The target is a SiaC family regulatory phosphoprotein domain-containing protein from unclassified Bacteroidota.

Target sequence: MEKIIINNQSGDTPKITLDKEANVFEICGKSFPENAVEFYSPVIKWINEYAQSPNPETIFTINLDYFNSSSSKKIFEILMKLEQITTTGGNILVKWYYDENDDVMFTRSKDIQDVLDIPIEFIKKTKPK

Starting minibinder sequence: PSAEELKRASFPEIRHLGPEAKRVRFAELLRRLQASDRPGPGTPEEREALAAYERAIEITEEFLAALQ

Modelled complex:
């Protein structure tokens, strides 16, 4: 299946790389799209197709500095699709980068972990400041 | 019960359910959160408790929307 590469063109949307052959699955940056449904629609469509014939091991990276409520819904939807892969024998690991000073974002990530039966590895962000 | 007590009682039970069963359980949790007596926004403690309910309602609604 063809890979998706979405670059941050406006600063309000994340960089997204979905590449089955290279086994790379990343969402990075900031997520404040004007229309999260439109922005994430091709991403979710790709994930739905990928889940039908996934790689034996999928490592999915979430490295977002910020995301709004509408993006949070789409991120949860993506993670539920990944959870479905585990029920068909695929191995999933989510690497979730977090900022220890952003309690709201961290609490959301923990709530997501608590309701999904997938392994999530939380990785503390290093700040270059 | 506090918003955190409601989440802690529900989330572990939801974790291992399939999508349809998750939807039912999140809907039940949302109804309980919305029906709970909450303090008015007065003291700092009351404001934090109210905010915790609002966050729990918001995240539960997000989970339900994603399952639609």
């Amino acid at each position: 299946m063809e890979k998706i590469i979405i670059n941050n063109q406006s600063g309000d949307t994340p960089k997204i790389t979905l590449d089955k052959e290279a086994n790379v699955f990343e969402i990075c940056g900031k997520s404040f799209p004007e229309n999260a449904v439109e922005f994430y629609s091709p991403v979710i469509k790709w994930i739905n197709e990928y889940a039908q014939s996934p790689n034996p091991e999928t490592i999915f990276t979430i490295n977002l500095d910020y995301f709004n409520s509408s993006s949070s819904k789409k991120i949860f939807e993506i993670l539920m699709k990944l959870e479905q892969i585990t029920t068909t024998g695929g191995n999933i690991l989510v690497k979730w980068y977090y900022d220890e000073n952003d309690d709201v974002m961290f609490t959301r990530s923990k709530d997501i972990q608590d309701v999904l039966d997938i392994p999530i590895e939380f990785i503390k962000k290093t700040k270059p400041k | 019960p506090s918003a955190e007590e409601l989440k802690r009682a529900s989330f572990p039970e939801i974790r291992h359910l399939g999508p349809e069963a998750k939807r039912v359980r999140f809907a039940e949790l949302l109804r309980r959160l919305q029906a709970s007596d909450r303090p008015g926004p007065g003291t700092p403690e009351e404001r934090e408790a109210l905010a915790a309910y609002e966050r729990a309602i918001e995240i539960t609604e997000e989970f339900l929307a994603a399952l639609q």

Nothing here is measured in a laboratory: every structure and every outcome is a computed prediction.

What happens when the starting binder takes F11→R and H16→R, both in helix 1? Predicted affinity is far lower, and the starting design stays. F11 lies against the target's D111, D114 and V115, while H16 hydrogen-bonds to its D117. Arginine might seem suited to such acidic neighbors, but the model cannot place this design reliably. Losing the aromatic cover over V115 may be the cost, though the two mutations cannot be separated.

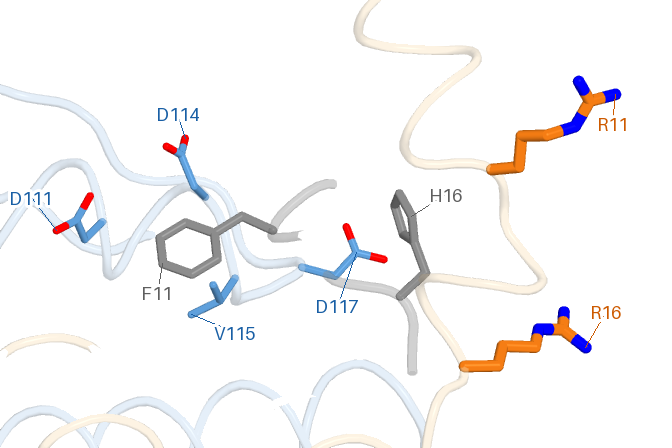
F11→R and H16→R are laid onto the earlier pose near target D111, D114, V115 and D117, with old side chains gray, new ones orange and target residues blue. Each close-up shows one of several predicted models, with close polar atoms joined by dashes; the text follows the consensus of the predictions, so the two can differ.

How does the binder fare with L67→M alone, near the end of helix 3? It is predicted to bind much more weakly, so leucine is kept. L67 rests on the target's M80, and with methionine no dependable binding arrangement emerges. Both side chains are hydrophobic, which suggests that leucine's branched shape matters here too.

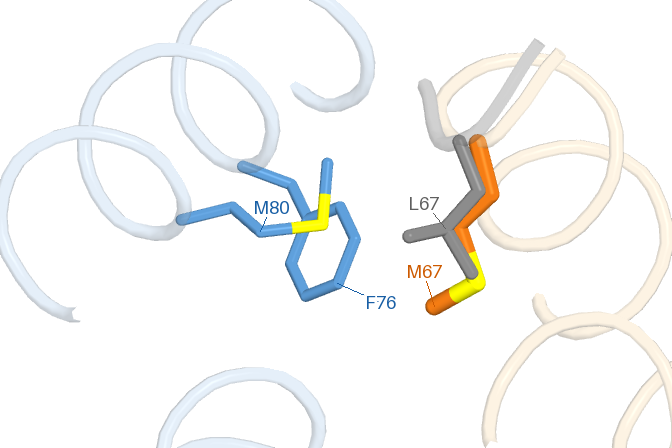
L67→M is shown beside target F76 and M80.

What do R55→H and I59→V do in helix 3? They are predicted to stabilize the complex, and this becomes the best design so far. R55 has no lasting contact, whereas H55 packs against the target's T107 and hydrogen-bonds to its D111. V59 keeps isoleucine's contact with D111 and adds the target's R108. Elsewhere, the binder's E62 settles against S72 but gives up its hydrogen bond to S69, and its H16 loses the one to D117. The shorter side chains may fit the target's helix better, but the credit belongs to the pair.

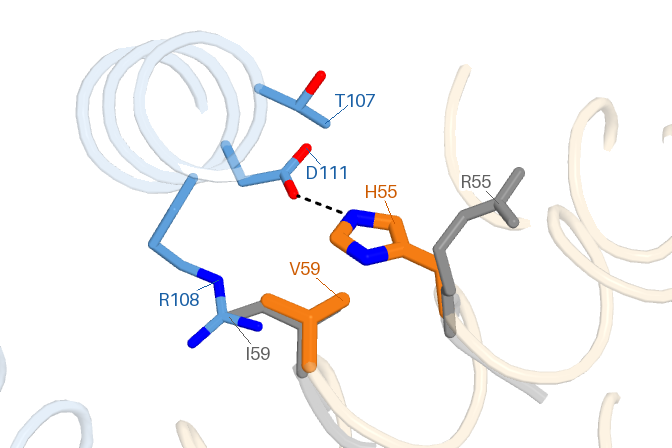
R55→H and I59→V are shown with target T107, R108 and D111.

Do E58→Y and A65→Y, also in helix 3, help or hurt? They are expected to hurt, and neither is kept. E58 only grazes the target's R108, and Y58 instead hydrogen-bonds to its S69. Y65, however, scarcely meets the target's K73, against which alanine packs. The binder's V59 and E62 also lose packing on R108 and S72, respectively, so the bulky rings may keep the helix from seating closely.

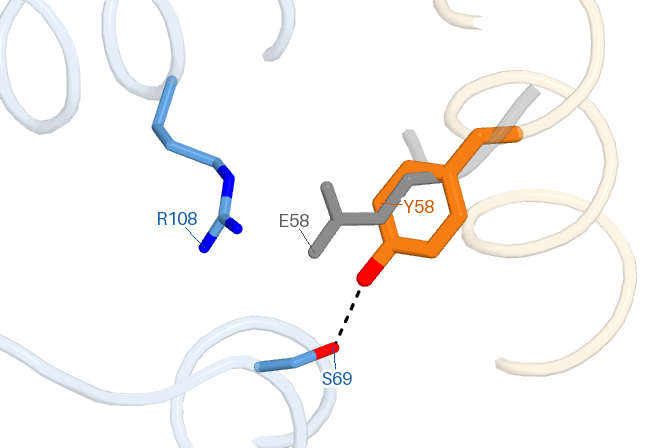
E58→Y is shown with target S69 and R108.

What follows from A66→R and L67→H at the tip of helix 3? The pair is predicted to destabilize the complex greatly and is dropped. A66 and L67 cover the target's F76 and M80, a nonpolar patch that probably suits charged or polar replacements poorly. No trustworthy pose remains to show what the new residues do.

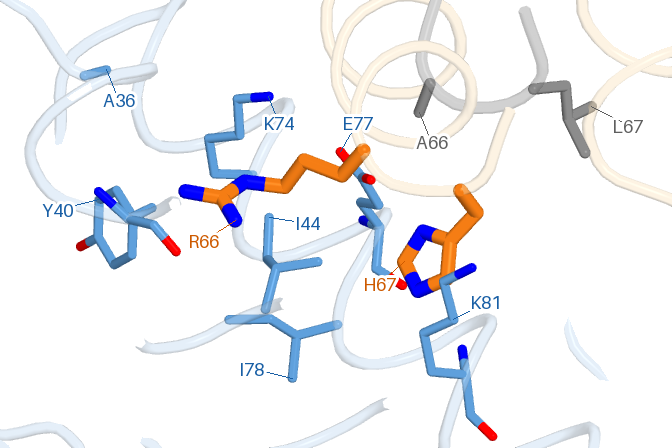
A66→R and L67→H are overlaid on the earlier pose, with target residues including Y40, K74, E77 and K81.

Suppose helix 1 takes F11→N and R15→Y while helix 3 takes H55→Q: what then? Predicted affinity falls sharply, and the best design so far is unchanged. R15 lies along the target's D114 to D117, hydrogen-bonding to the L116 backbone and forming a salt bridge with D117. Tyrosine lacks the charge for that bridge, and asparagine lacks F11's broad nonpolar face. H55's contacts with T107 and D111 are also at stake, and the uncertain structure singles out no culprit.

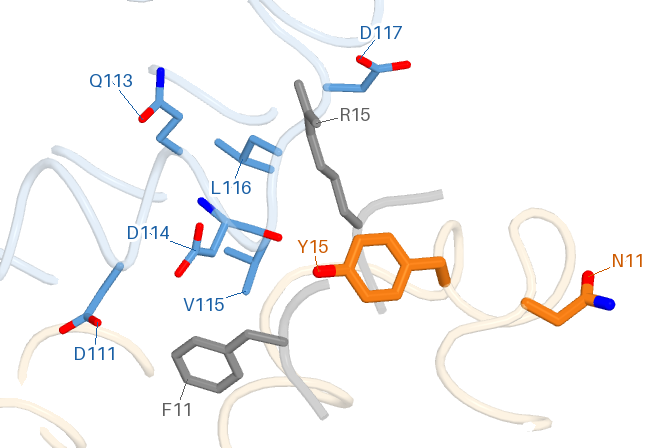
R15→Y and F11→N are placed on the earlier pose beside target D111 and Q113 to D117.

What is the effect of H55→R, V59→A and L67→Q along helix 3? The design is predicted to bind far more weakly and is set aside, with its position on the target unresolved. Position 55 returns to the arginine that previously made no stable contact, alanine offers less surface to the target's R108 and D111, and glutamine puts a polar group where leucine meets M80. Each could contribute.

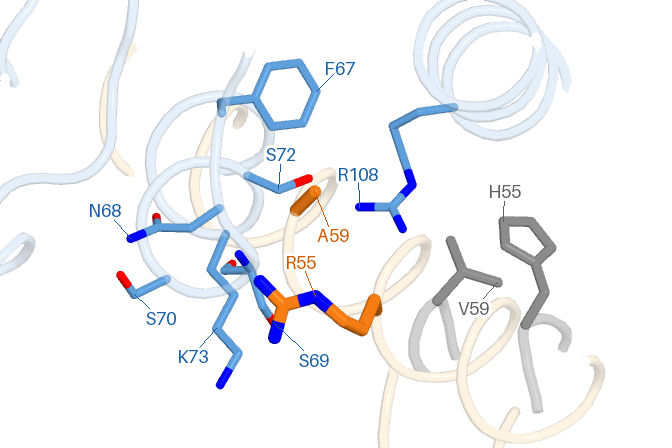
H55→R and V59→A are superimposed on the earlier pose, with target residues including S69, S72, K73 and R108.

How about E62→T, A65→D and L67→K on the same helix? These are expected to hurt badly, and none carries forward. E62 hydrogen-bonds to the target's S72 and K73 backbone and forms a salt bridge with its R108, a job for which threonine is short and uncharged. Aspartate could in principle pair with K73, which A65 touches, but lysine brings charge to the M80 contact. The model offers no credible pose in which to check either idea.

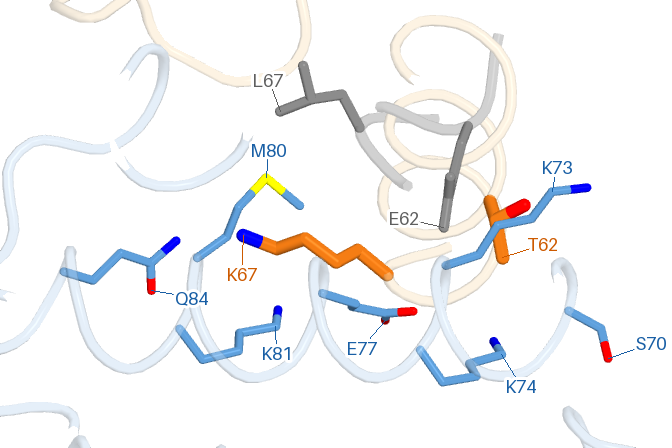
E62→T and L67→K are laid onto the earlier pose near target K73, E77, M80 and Q84.

What comes of A21→G and R25→A in helix 2? Predicted affinity is essentially unchanged, and the best design so far stands. Neither position holds a consistent contact with the target before or after, so trimming these side chains removes no direct interaction.

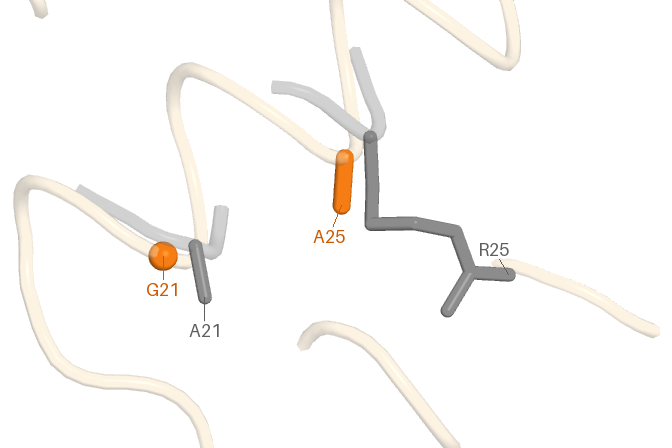
A21→G and R25→A are shown, with no target residue near enough to draw.

Where do R15→W in helix 1 and E62→S in helix 3 leave the binder? It is predicted to bind much more weakly, so both are discarded. The pair removes the charges that bridge to the target's D117 and R108, on opposite sides of the site. Tryptophan's bulk and serine's hydroxyl probably cannot replace them, although the new pose is too uncertain to read.

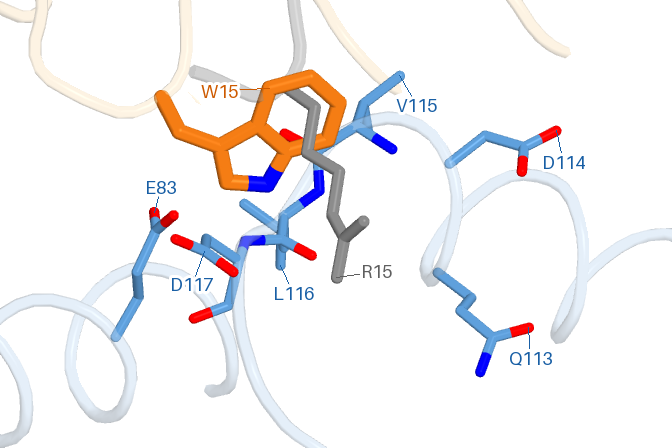
R15→W is overlaid on the earlier pose, with target E83 and Q113 to D117.

What if H16→V in helix 1 joins K22→Q and F26→N in helix 2? The combination is predicted to destabilize the complex severely and is not kept. H16 only brushes the target's D117, but K22 forms a salt bridge with its E83 and hydrogen-bonds to the V115 backbone, while F26 packs against V115. No reliable structure results. Losing the lysine's charge and the aromatic ring seems the likelier cause, though nothing isolates either.

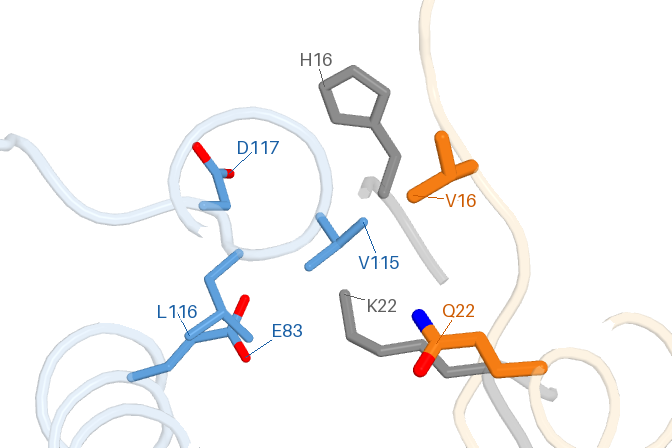
K22→Q and H16→V are placed on the earlier pose near target E83, V115, L116 and D117.

How does the binder respond to P12→A in helix 1, G18→P in the following loop and A65→S in helix 3? Predicted affinity is higher, making this the best design so far. A12 loses proline's faint contact with the target's D114, position 18 stays clear of the target, and S65 packs against K73 as alanine does. The gains appear elsewhere: the binder's I14 meets V115, its E58 forms a salt bridge with R108, and its F63 packs against R108. Removing a proline from a helix and stiffening a loop may position these residues better, but no single mutation can be credited.

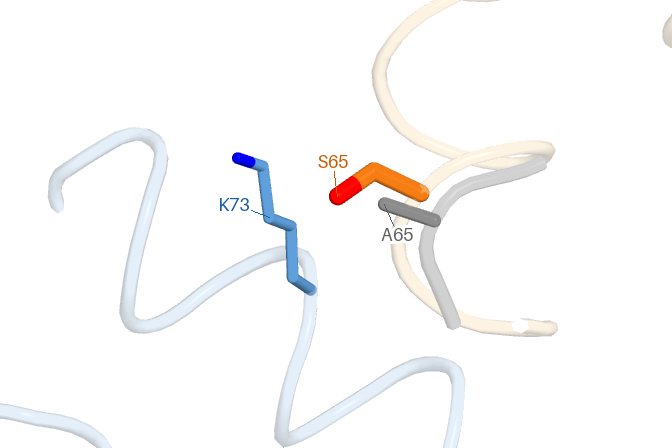
A65→S is shown beside target K73.

What do R15→E, F26→Y and L67→E, one in each helix, do together? They are expected to hurt greatly and are dropped. Glutamate at 15 would face the target's acidic D114 and D117, inviting repulsion. F26 now touches both F76 and V115 on the target, where an added hydroxyl may be hard to bury, and E67 would set a charge against M80. These remain inferences, since the model finds no convincing arrangement.

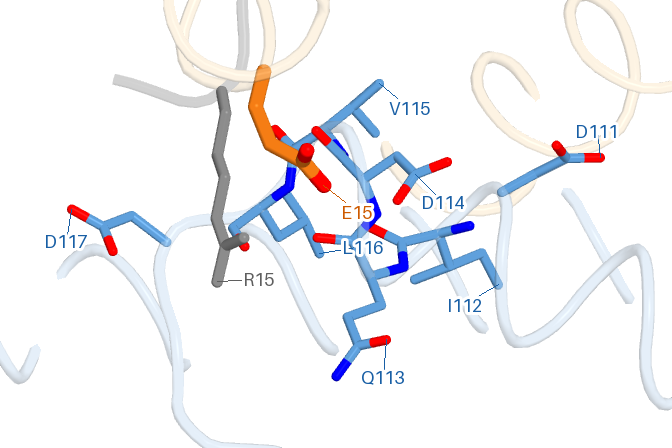
R15→E is superimposed on the earlier pose, with target D111 to D117.

What about the neighboring mutations I14→Y and R15→L in helix 1? Predicted affinity is much lower, and the best design so far holds. Tyrosine may crowd the spot where I14 meets the target's V115. Leucine could preserve some of R15's packing, but neither its hydrogen bond to L116 nor its salt bridge to D117. How this design would sit is left unclear.

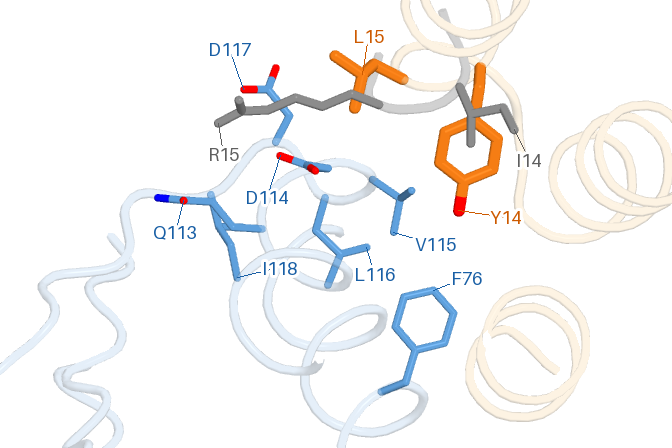
R15→L and I14→Y are laid onto the earlier pose near target F76 and Q113 to I118.

What does E62→A do by itself in helix 3? It is predicted to destabilize the complex, so glutamate stays. Alanine still touches the target's K73 but loses the hydrogen bond to S72 and the salt bridge to R108. The binder's I14, R15 and V59 also lose their respective links to V115, D117 and R108. This suggests that the glutamate helps hold the wider interface in place.

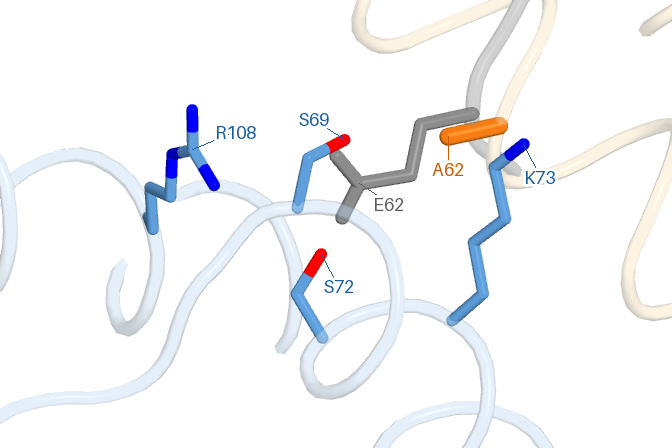
E62→A is shown with target S69, S72, K73 and R108.

And what does A21→G do by itself in helix 2? The design is predicted to bind more tightly and becomes the best design so far. Neither alanine nor glycine makes a steady contact with the target, so contacts do not explain the gain. The same mutation looks neutral alongside R25→A in an earlier design, so its effect may depend on context.

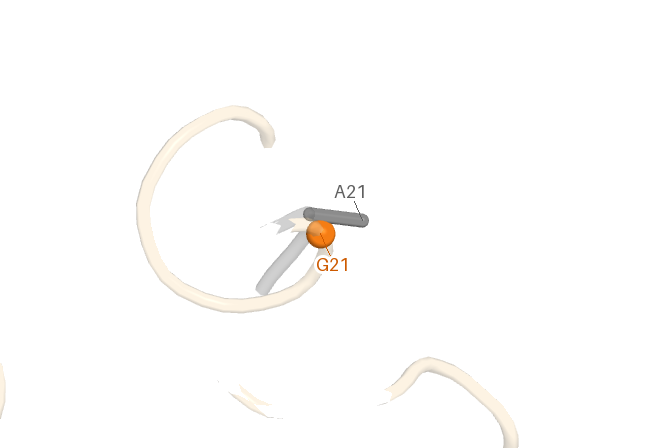
A21→G is shown, with no target residue within drawing range.

How do I14→K in helix 1 and E62→I in helix 3 turn out? They are predicted to weaken binding greatly and are not carried forward. Lysine puts a charge where isoleucine meets the target's V115, while I62 can neither hydrogen-bond to S72 nor pair with R108. Both look like chemical mismatches, though no dependable pose confirms it.

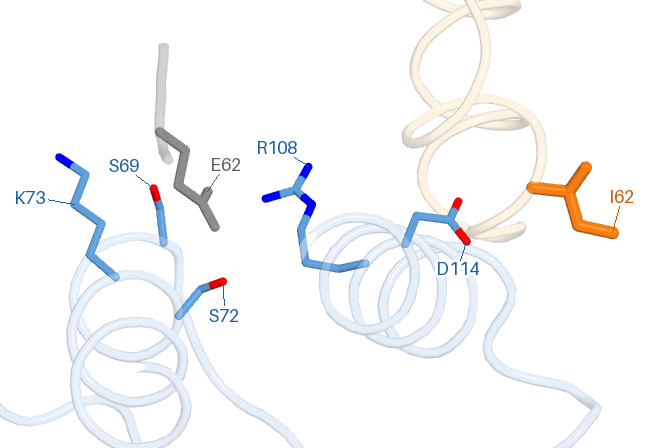
E62→I is overlaid on the earlier pose, with target residues including S69, S72, K73 and R108.

What results from F11→L and I14→S in helix 1 with E62→N in helix 3? Predicted affinity is far lower, and all three are dropped. L11 keeps phenylalanine's contacts with the target's D114 and V115 and adds D111, but S14 hardly reaches V115. N62 still touches K73 and hydrogen-bonds to S69 instead of S72, while losing R108. Elsewhere, the binder's H55 gains packing on T107 and its E58 a hydrogen bond to S69, but its P19, V59 and S65 lose contact with Q84, R108 and K73, respectively. The new contacts apparently cannot make up for the lost packing and charge pairing.

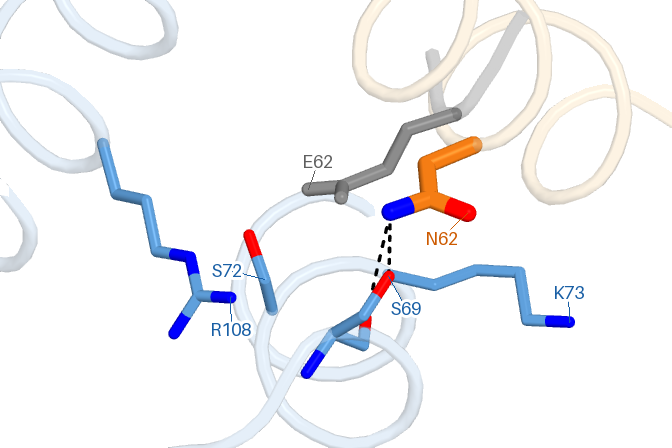
E62→N is shown with target S69, S72, K73 and R108.

The best design overall carries P12→A, G18→P, A21→G, R55→H, I59→V and A65→S. It has a confidently modelled interface and is predicted to bind far more tightly than the starting design.

Final sequence: PSAEELKRASFAEIRHLPPEGKRVRFAELLRRLQASDRPGPGTPEEREALAAYEHAIEVTEEFLSALQ

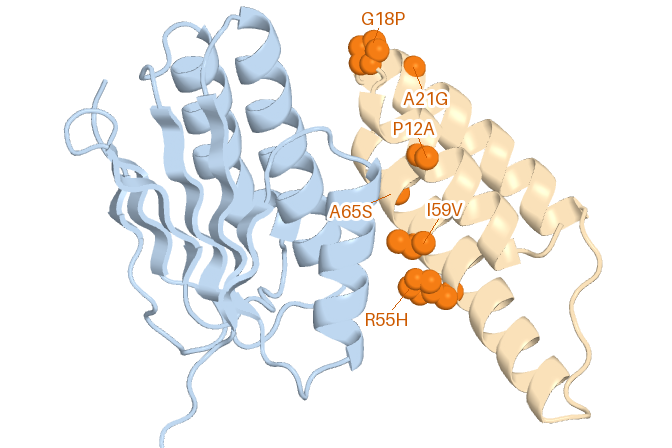
The whole final complex is shown with the target pale blue, the binder pale orange and the side chains that differ from the start as orange spheres.

Against this target, the predictions favor nonpolar packing flanked by complementary charges. The binder's F11, I14, F26 and F63 gather around the target's V115, its F26, F63 and A66 cover F76, and its L67 meets M80. Around this core, the binder's basic K7, R15 and K22 pair with the target's D111, D117 and E83, while its acidic E58 and E62 pair with R108. Along helix 3, the preferred design has a hydrogen-bonding histidine at 55 facing D111, a compact valine at 59 and a small residue at 65 beside K73.

Single mutations give the clearest support to leucine at 67, glutamate at 62 and, away from the contacts, glycine at 21. The other preferences rest on modelled contacts and combined mutations. The predictions argue against putting polar or charged groups on the nonpolar patch, removing the charges at 15 and 62, placing bulky rings at 58 and 65 together, and assuming that any hydrophobic residue can stand in for L67.